Q: What is the target?

A: It is PrcB C-terminal from Marininema, possibly a single domain of a larger protein. The binder is an antibody Fv.

Q: Here is the target sequence: MVSGSDRPSYRLISRGGEKQFHTSILEWVSSAKKERGVHVKEYEGFHYLLIAAGMKPNPGYRLVIEQVREDTVYIRELPPSEGMMTPQVVTYPYLLLRGKGSPPEVLDSITGKQITPSGPDP

And here is the starting Fv: VH: QVQLVQSGAEVKKPGASVKVSCKVSGYTGRAYGIHWVRQAPGKGLEWMGGFDSPGLPIIYAQKFQGRVTMTEDTSTDTAYMELSSLRSEDTAVYYCATLGINYGDDDYDGPWGQGTLVTVSS VL: QSVVTQPPSVSAAPGQKVTISCSGSSSNIGRNEVSWYQQLPGTAPKLLIYDNDERPSGIPDRFSGSKSGTSATLGITGLQTGDEADYYCGTLDDSLDEDVFGGGTKLTVL

Predicted structure:
Amino acid sequence: MVSGSDRPSYRLISRGGEKQFHTSILEWVSSAKKERGVHVKEYEGFHYLLIAAGMKPNPGYRLVIEQVREDTVYIRELPPSEGMMTPQVVTYPYLLLRGKGSPPEVLDSITGKQITPSGPDP
Amino acid sequence: QVQLVQSGAEVKKPGASVKVSCKVSGYTGRAYGIHWVRQAPGKGLEWMGGFDSPGLPIIYAQKFQGRVTMTEDTSTDTAYMELSSLRSEDTAVYYCATLGINYGDDDYDGPWGQGTLVTVSS
Amino acid sequence: QSVVTQPPSVSAAPGQKVTISCSGSSSNIGRNEVSWYQQLPGTAPKLLIYDNDERPSGIPDRFSGSKSGTSATLGITGLQTGDEADYYCGTLDDSLDEDVFGGGTKLTVL
């Protein structure tokens, strides 16, 4: 029997909010966001869950959470909206969540499979 | 720009329920979490609950646990807050808001809904 | 009362500077980002500062935020009569697992 109050809560870390992190967490975020996949780090009783899209050619790419179910996080990668004008600047889109307890499994909401590295950066 | 547009004012009797809607408009493909905050006449802001991103589990303030239900309909980009077993002290303006969580929007302005007055009187 | 506190009021003359404090603890301001909100009379709150010191689009740079230890500060320079409002700080409290607001500070420009 599990109620909402008994499940790990997830808090989304705002864009730029990591600048207040301890140096070890800040360095981890800076490095981990560059490698497509799911990255977990434990710190002060929280797990930090970084979901990285890897390198993208422009800032129009983003990640969204579709659903959390049975401690599985389903995500979807969205390309730039049709007609969106974007600068040609390399970006590393990611979501950073903070929770307690065991970190969840993270799956692509369309394929149902884990987010895997896309390969070496060009 | 994203705008949060709420349903109209409600007058309720003690013991009834109220359901307030918050439609996210002007959406550009970015996900926004919705929090509910109320303000009794002449009083300060009181957080009731919410989620930092669509798909994340809702977290309820302990004070309202058991009487409030928050939901989202992603097909209509509308969030809902339902408060049951209303009392006269529940008379307040109810707001939906993003609470300063920016997840990749350079034009982020942190929108709040216009507020929904709920009056509970016998 | 709230786990974060603000002075109930501050005042200053047009053109001057004021600061508004928000005092908390290691479970809230000490570990989490602080936001500031302006509520003009009869209106919904508006975000002024997020992530301690970031200004959202449309907020002029005479509004500033900072955080040190378990306290946060909103600064307003070049005061205008239109700045007369209630100001709230907000943050996450890790012990409660709740967002919390300060009690609000009424700014009077006189």

Where is the site?

A: It spans strands and loops, including target Ser9 to Gln20, Ile65 to Val68, and a patch around Phe46 and Arg98. Numbering runs sequentially along each chain, without an antibody scheme. All structures and outcomes here are computed predictions, not measurements.

Q: With the starting design as the incumbent, what does heavy-chain P54L do?

A: It is predicted to weaken binding sharply. Pro54, in CDR-H2, only grazes target Ile65, yet leucine leaves no reliable pose. Proline's rigid ring may matter for the shape of the loop.

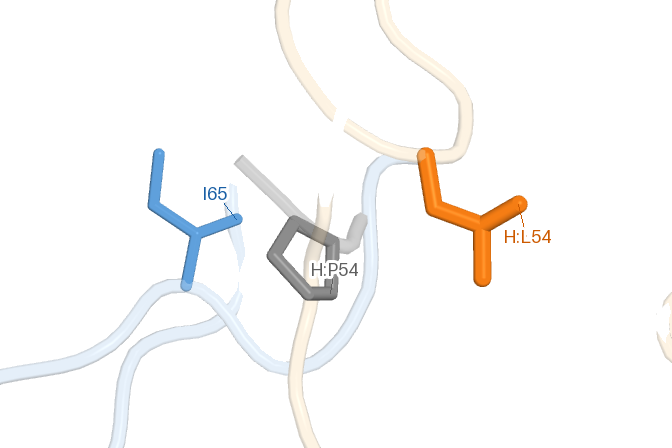
Heavy-chain P54L beside target Ile65, with the old side chain gray, the new one orange and target residues blue. Each close-up shows one of several predicted models, with close polar atoms joined by dashes; the text counts only contacts that most of the models share.

Q: What about heavy-chain P57Y?

A: This mutant scores above the incumbent and replaces it. Tyrosine rests against target Tyr10 and Val68, as proline does, and its broad ring plausibly covers them better. The gain comes despite lost hydrogen bonds from light-chain Asn52 to target Gln20 and from the light-chain Asp97 backbone to target Arg11.

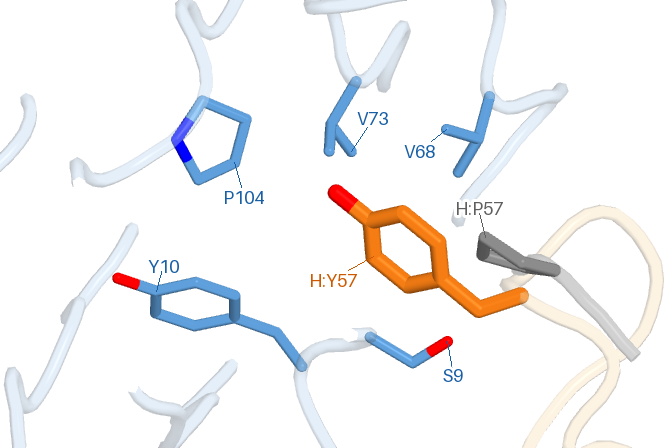
Heavy-chain P57Y with target Ser9, Tyr10, Val68, Val73 and Pro104.

Q: With Tyr57 carried forward, how does heavy-chain G55D fare?

A: It scores far below the incumbent. Gly55 forms a backbone-to-backbone hydrogen bond with target Val68, whereas aspartate yields no dependable pose. Such a close approach may leave little room for a side chain.

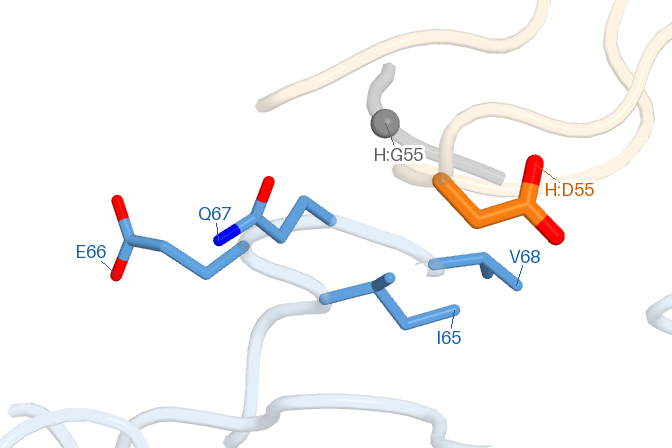
Heavy-chain G55D overlaid near target Ile65, Glu66, Gln67 and Val68.

Q: And heavy-chain H35E?

A: Binding is predicted to weaken greatly. His35, in CDR-H1, just brushes target Arg11. Glutamate might seem a natural partner for arginine, but the mutant has no convincing pose. Perhaps another charge is poorly accommodated so near the Fv core.

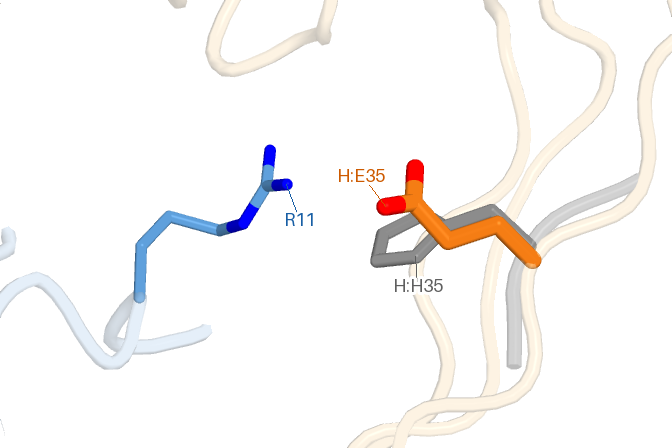
Heavy-chain H35E overlaid near target Arg11.

Q: What happens with heavy-chain I59N?

A: It scores well below the incumbent. Ile59 lies against target Arg11, probably supporting its hydrocarbon stem, while polar asparagine makes no lasting target contact. The pose moves, and heavy-chain Asp52 and Gly55 lose their hydrogen bonds to target Leu12 and Val68. New packing on target Ile13, Glu66 and Val68 does not appear to compensate.

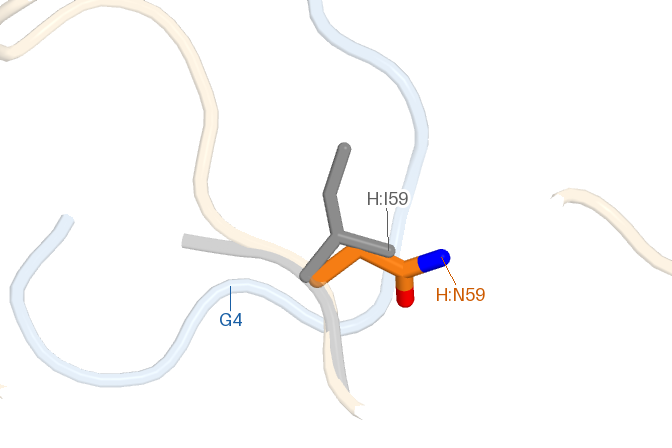
Heavy-chain I59N near target Gly4, with the old binder overlaid.

Q: How does light-chain R31K compare?

A: The change is predicted to weaken binding substantially. Arg31, in CDR-L1, forms a salt bridge with target Glu44 in the incumbent. Lysine keeps the charge but only skims target Gln20 in a shifted pose. Light-chain Glu33 gains contacts with target Gly16 and Gly17, but heavy-chain Asp52 and Tyr57 come away from target Leu12 and Tyr10. Arginine's reach and forked tip may matter.

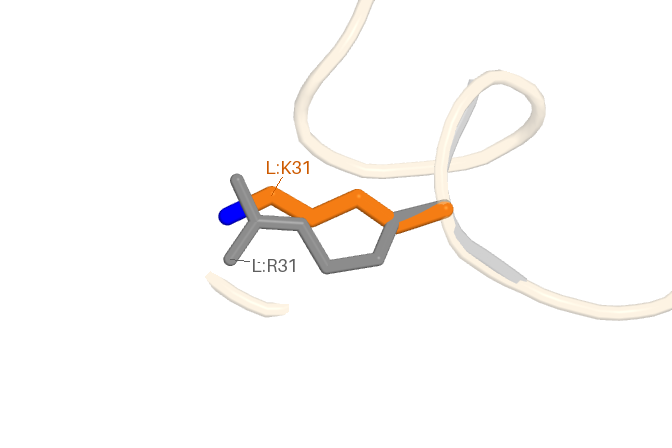
Light-chain R31K with the old binder overlaid and no target residue near enough to draw.

Q: What does heavy-chain D52Y do?

A: It scores far below the incumbent. Asp52 forms a salt bridge with target Arg11, packs against target Leu12 and hydrogen-bonds to that leucine's backbone. Tyrosine gives no reliable pose, presumably because a bulky, neutral ring cannot fill those roles.

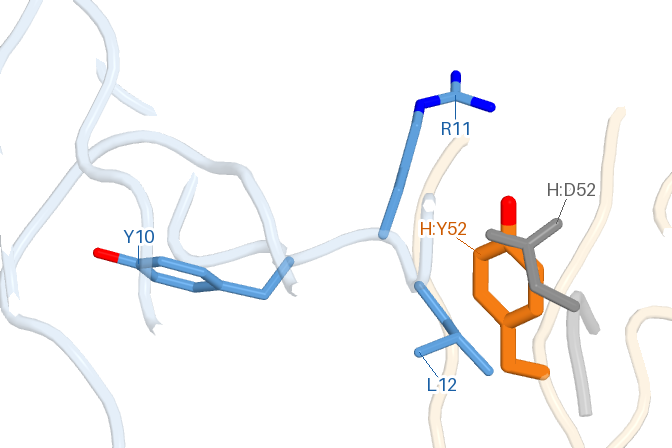
Heavy-chain D52Y with target Tyr10, Arg11 and Leu12.

Q: And heavy-chain G55L?

A: Predicted binding weakens markedly. Leucine reaches target Pro8 and Val68, but glycine's backbone hydrogen bond to Val68 disappears. The pose shifts, pulling heavy-chain Asp52 off target Leu12 and heavy-chain Leu56 off target Ile65. Together with the aspartate mutant, this suggests that the loop fits best without a side chain here.

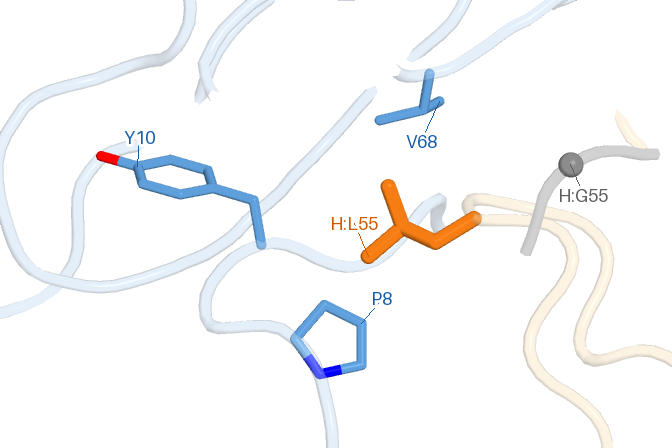
Heavy-chain G55L with target Pro8, Tyr10 and Val68, the old binder overlaid.

Q: How about light-chain R31L?

A: This mutant scores well below the incumbent, and no dependable pose emerges. Leucine is shorter than arginine and uncharged, so it cannot supply the salt bridge to target Glu44, a likely cause of the drop.

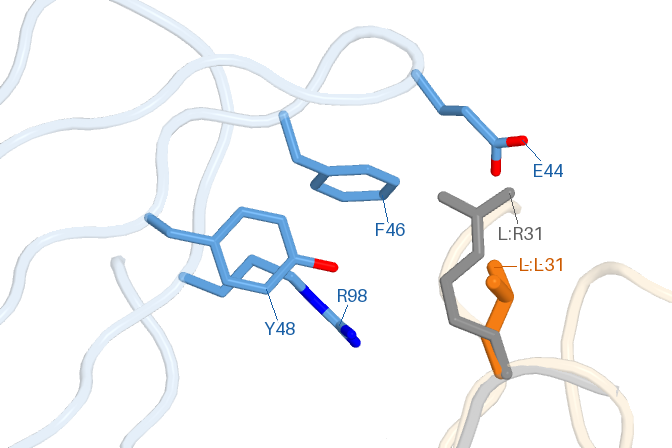
Light-chain R31L overlaid near target Glu44, Phe46, Tyr48 and Arg98.

Q: What comes of heavy-chain P54M?

A: It is predicted to weaken binding heavily. Methionine nestles against target Val68 and Leu97, where proline offers only a light touch on target Ile65. However, the binder shifts, losing the salt bridge from heavy-chain Asp52 to target Arg11 and the hydrogen bond from heavy-chain Gly55 to target Val68. As with leucine, extra hydrophobic bulk seems a poor trade for proline's shape.

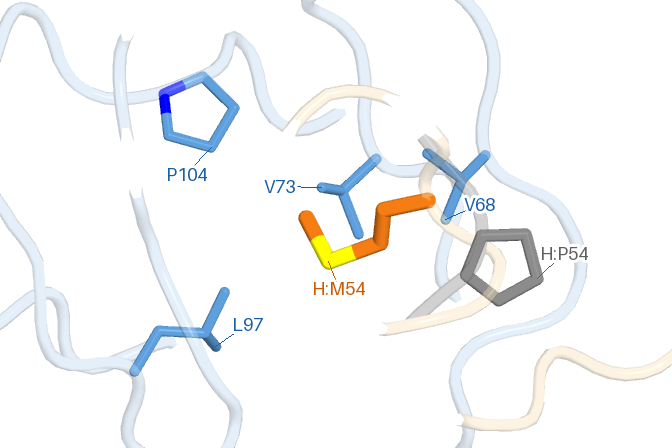
Heavy-chain P54M with target Val68, Val73, Leu97 and Pro104, the old binder overlaid.

Q: Where does light-chain D97Q land?

A: It scores far below the incumbent. Asp97, in CDR-L3, forms a salt bridge with target Arg11, while neutral glutamine merely grazes target Arg7. Heavy-chain Tyr103 gains packing on target Ser14, but the lost charge pair probably outweighs it.

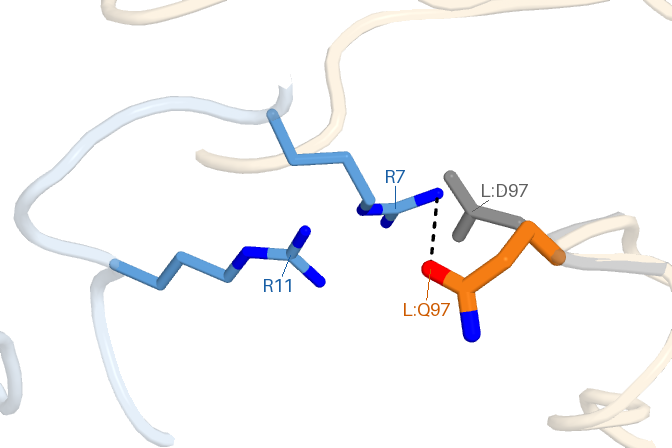
Light-chain D97Q with target Arg7 and Arg11, the old binder overlaid.

Q: And light-chain D94K?

A: The charge reversal is predicted to weaken binding severely. Asp94 sits against target Phe46 and forms a salt bridge with target Arg98. Lysine leaves no convincing pose, consistent with repulsion from target Arg98 and perhaps Lys100.

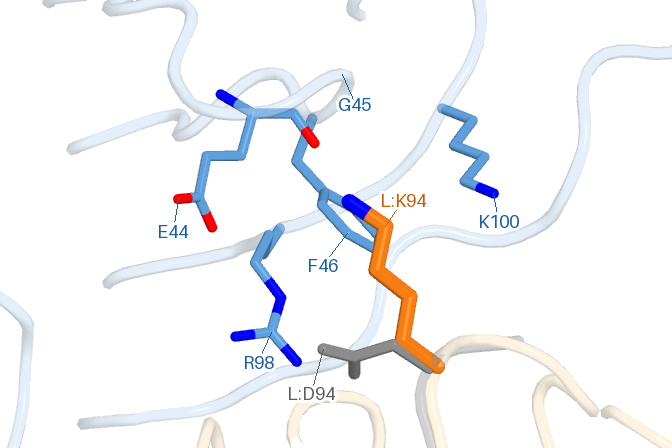
Light-chain D94K overlaid near target Glu44, Gly45, Phe46, Arg98 and Lys100.

Q: What does light-chain L92F do?

A: It scores well below the incumbent. Leu92, in CDR-L3, lies against target Arg11, and phenylalanine gives no reliable pose. Although also hydrophobic, the larger, flat ring may not fit the space beside that arginine.

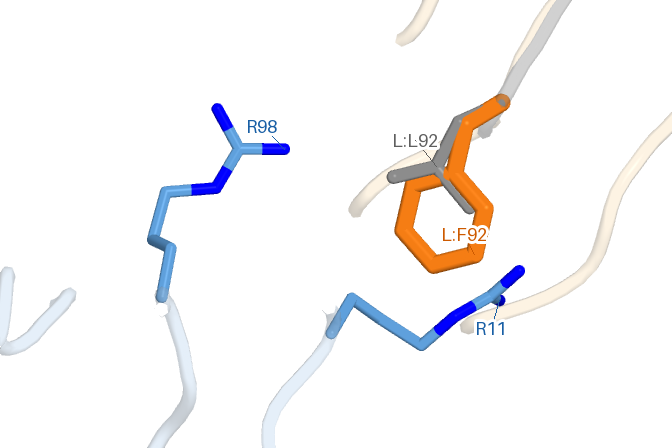
Light-chain L92F overlaid near target Arg11 and Arg98.

Q: How does light-chain L92K fare?

A: Binding is predicted to weaken sharply, again without a dependable pose. Lysine would replace leucine's nonpolar contact with a positive charge near target Arg11. Both mutants suggest that this spot prefers a compact, uncharged side chain.

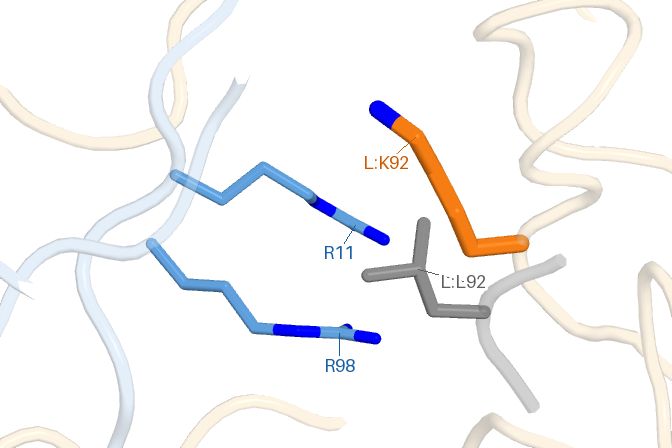
Light-chain L92K with target Arg11 and Arg98.

Q: What about light-chain R31Y?

A: It scores far below the incumbent and has no convincing pose. Tyrosine can donate a hydrogen bond but cannot reproduce the salt bridge to target Glu44. With lysine and leucine also falling short, the position seems to need both arginine's charge and its shape.

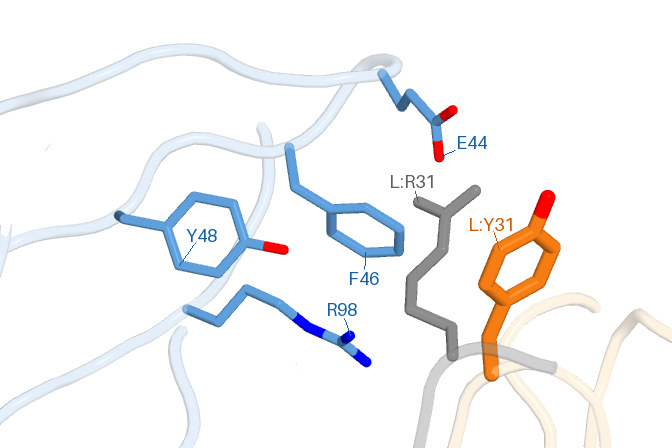
Light-chain R31Y with target Glu44, Phe46, Tyr48 and Arg98.

Q: And heavy-chain G100Y?

A: It is predicted to strengthen binding and becomes the incumbent. Neither glycine nor tyrosine at this CDR-H3 position makes a lasting target contact. Instead, the backbones of heavy-chain Ala31 and Asp52 gain hydrogen bonds to target Arg15, and heavy-chain Ile101 gains packing on target Leu12. The effect looks indirect, perhaps because tyrosine steadies the loop and its neighbours.

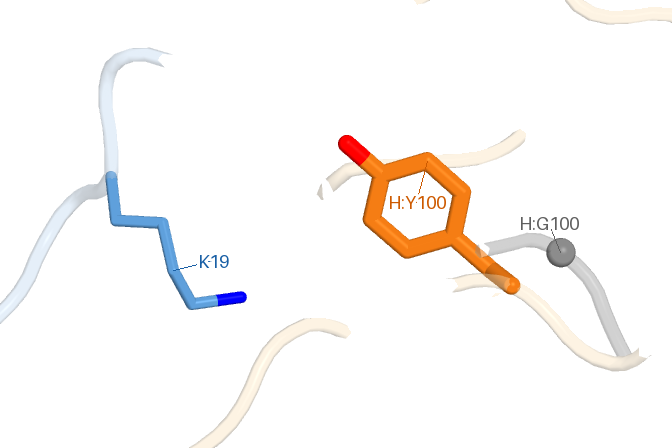
Heavy-chain G100Y with target Lys19.

Q: Which design is best overall?

A: Heavy-chain P57Y+G100Y scores far above the starting design, with a confidently predicted interface. Its sequence is: VH: QVQLVQSGAEVKKPGASVKVSCKVSGYTGRAYGIHWVRQAPGKGLEWMGGFDSPGLYIIYAQKFQGRVTMTEDTSTDTAYMELSSLRSEDTAVYYCATLYINYGDDDYDGPWGQGTLVTVSS VL: QSVVTQPPSVSAAPGQKVTISCSGSSSNIGRNEVSWYQQLPGTAPKLLIYDNDERPSGIPDRFSGSKSGTSATLGITGLQTGDEADYYCGTLDDSLDEDVFGGGTKLTVL

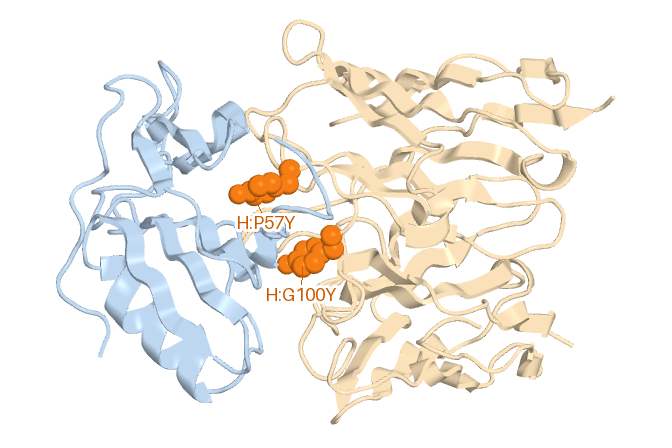
The final complex, with the target pale blue, the binder pale orange and the changed side chains of heavy-chain P57Y+G100Y as orange spheres.

Q: What does this target want from a binder?

A: The predictions favor acidic and nonpolar side chains around target Arg11. Heavy-chain Asp52 and light-chain Asp97 and Asp99 supply salt bridges, though Asp99 is untested, while heavy-chain Ile59 and light-chain Leu92 supply packing. Nearby, they favor light-chain Asp94 opposite target Arg98 and light-chain Arg31 opposite target Glu44.

In the heavy chain, they favor Pro54 and Gly55 for a close backbone approach to target Val68, and an aromatic Tyr57 against target Tyr10 and Val68. Tyr100 appears to help other residues engage target Leu12 and Arg15.

They disfavor removing or reversing the tested paired charges, even swapping lysine for light-chain Arg31. They also disfavor added bulk at heavy-chain 54 and 55 or light-chain 92, lysine at light-chain 92, asparagine at heavy-chain 59 and glutamate at heavy-chain 35. New contacts are a poor bargain when they displace the modelled pose.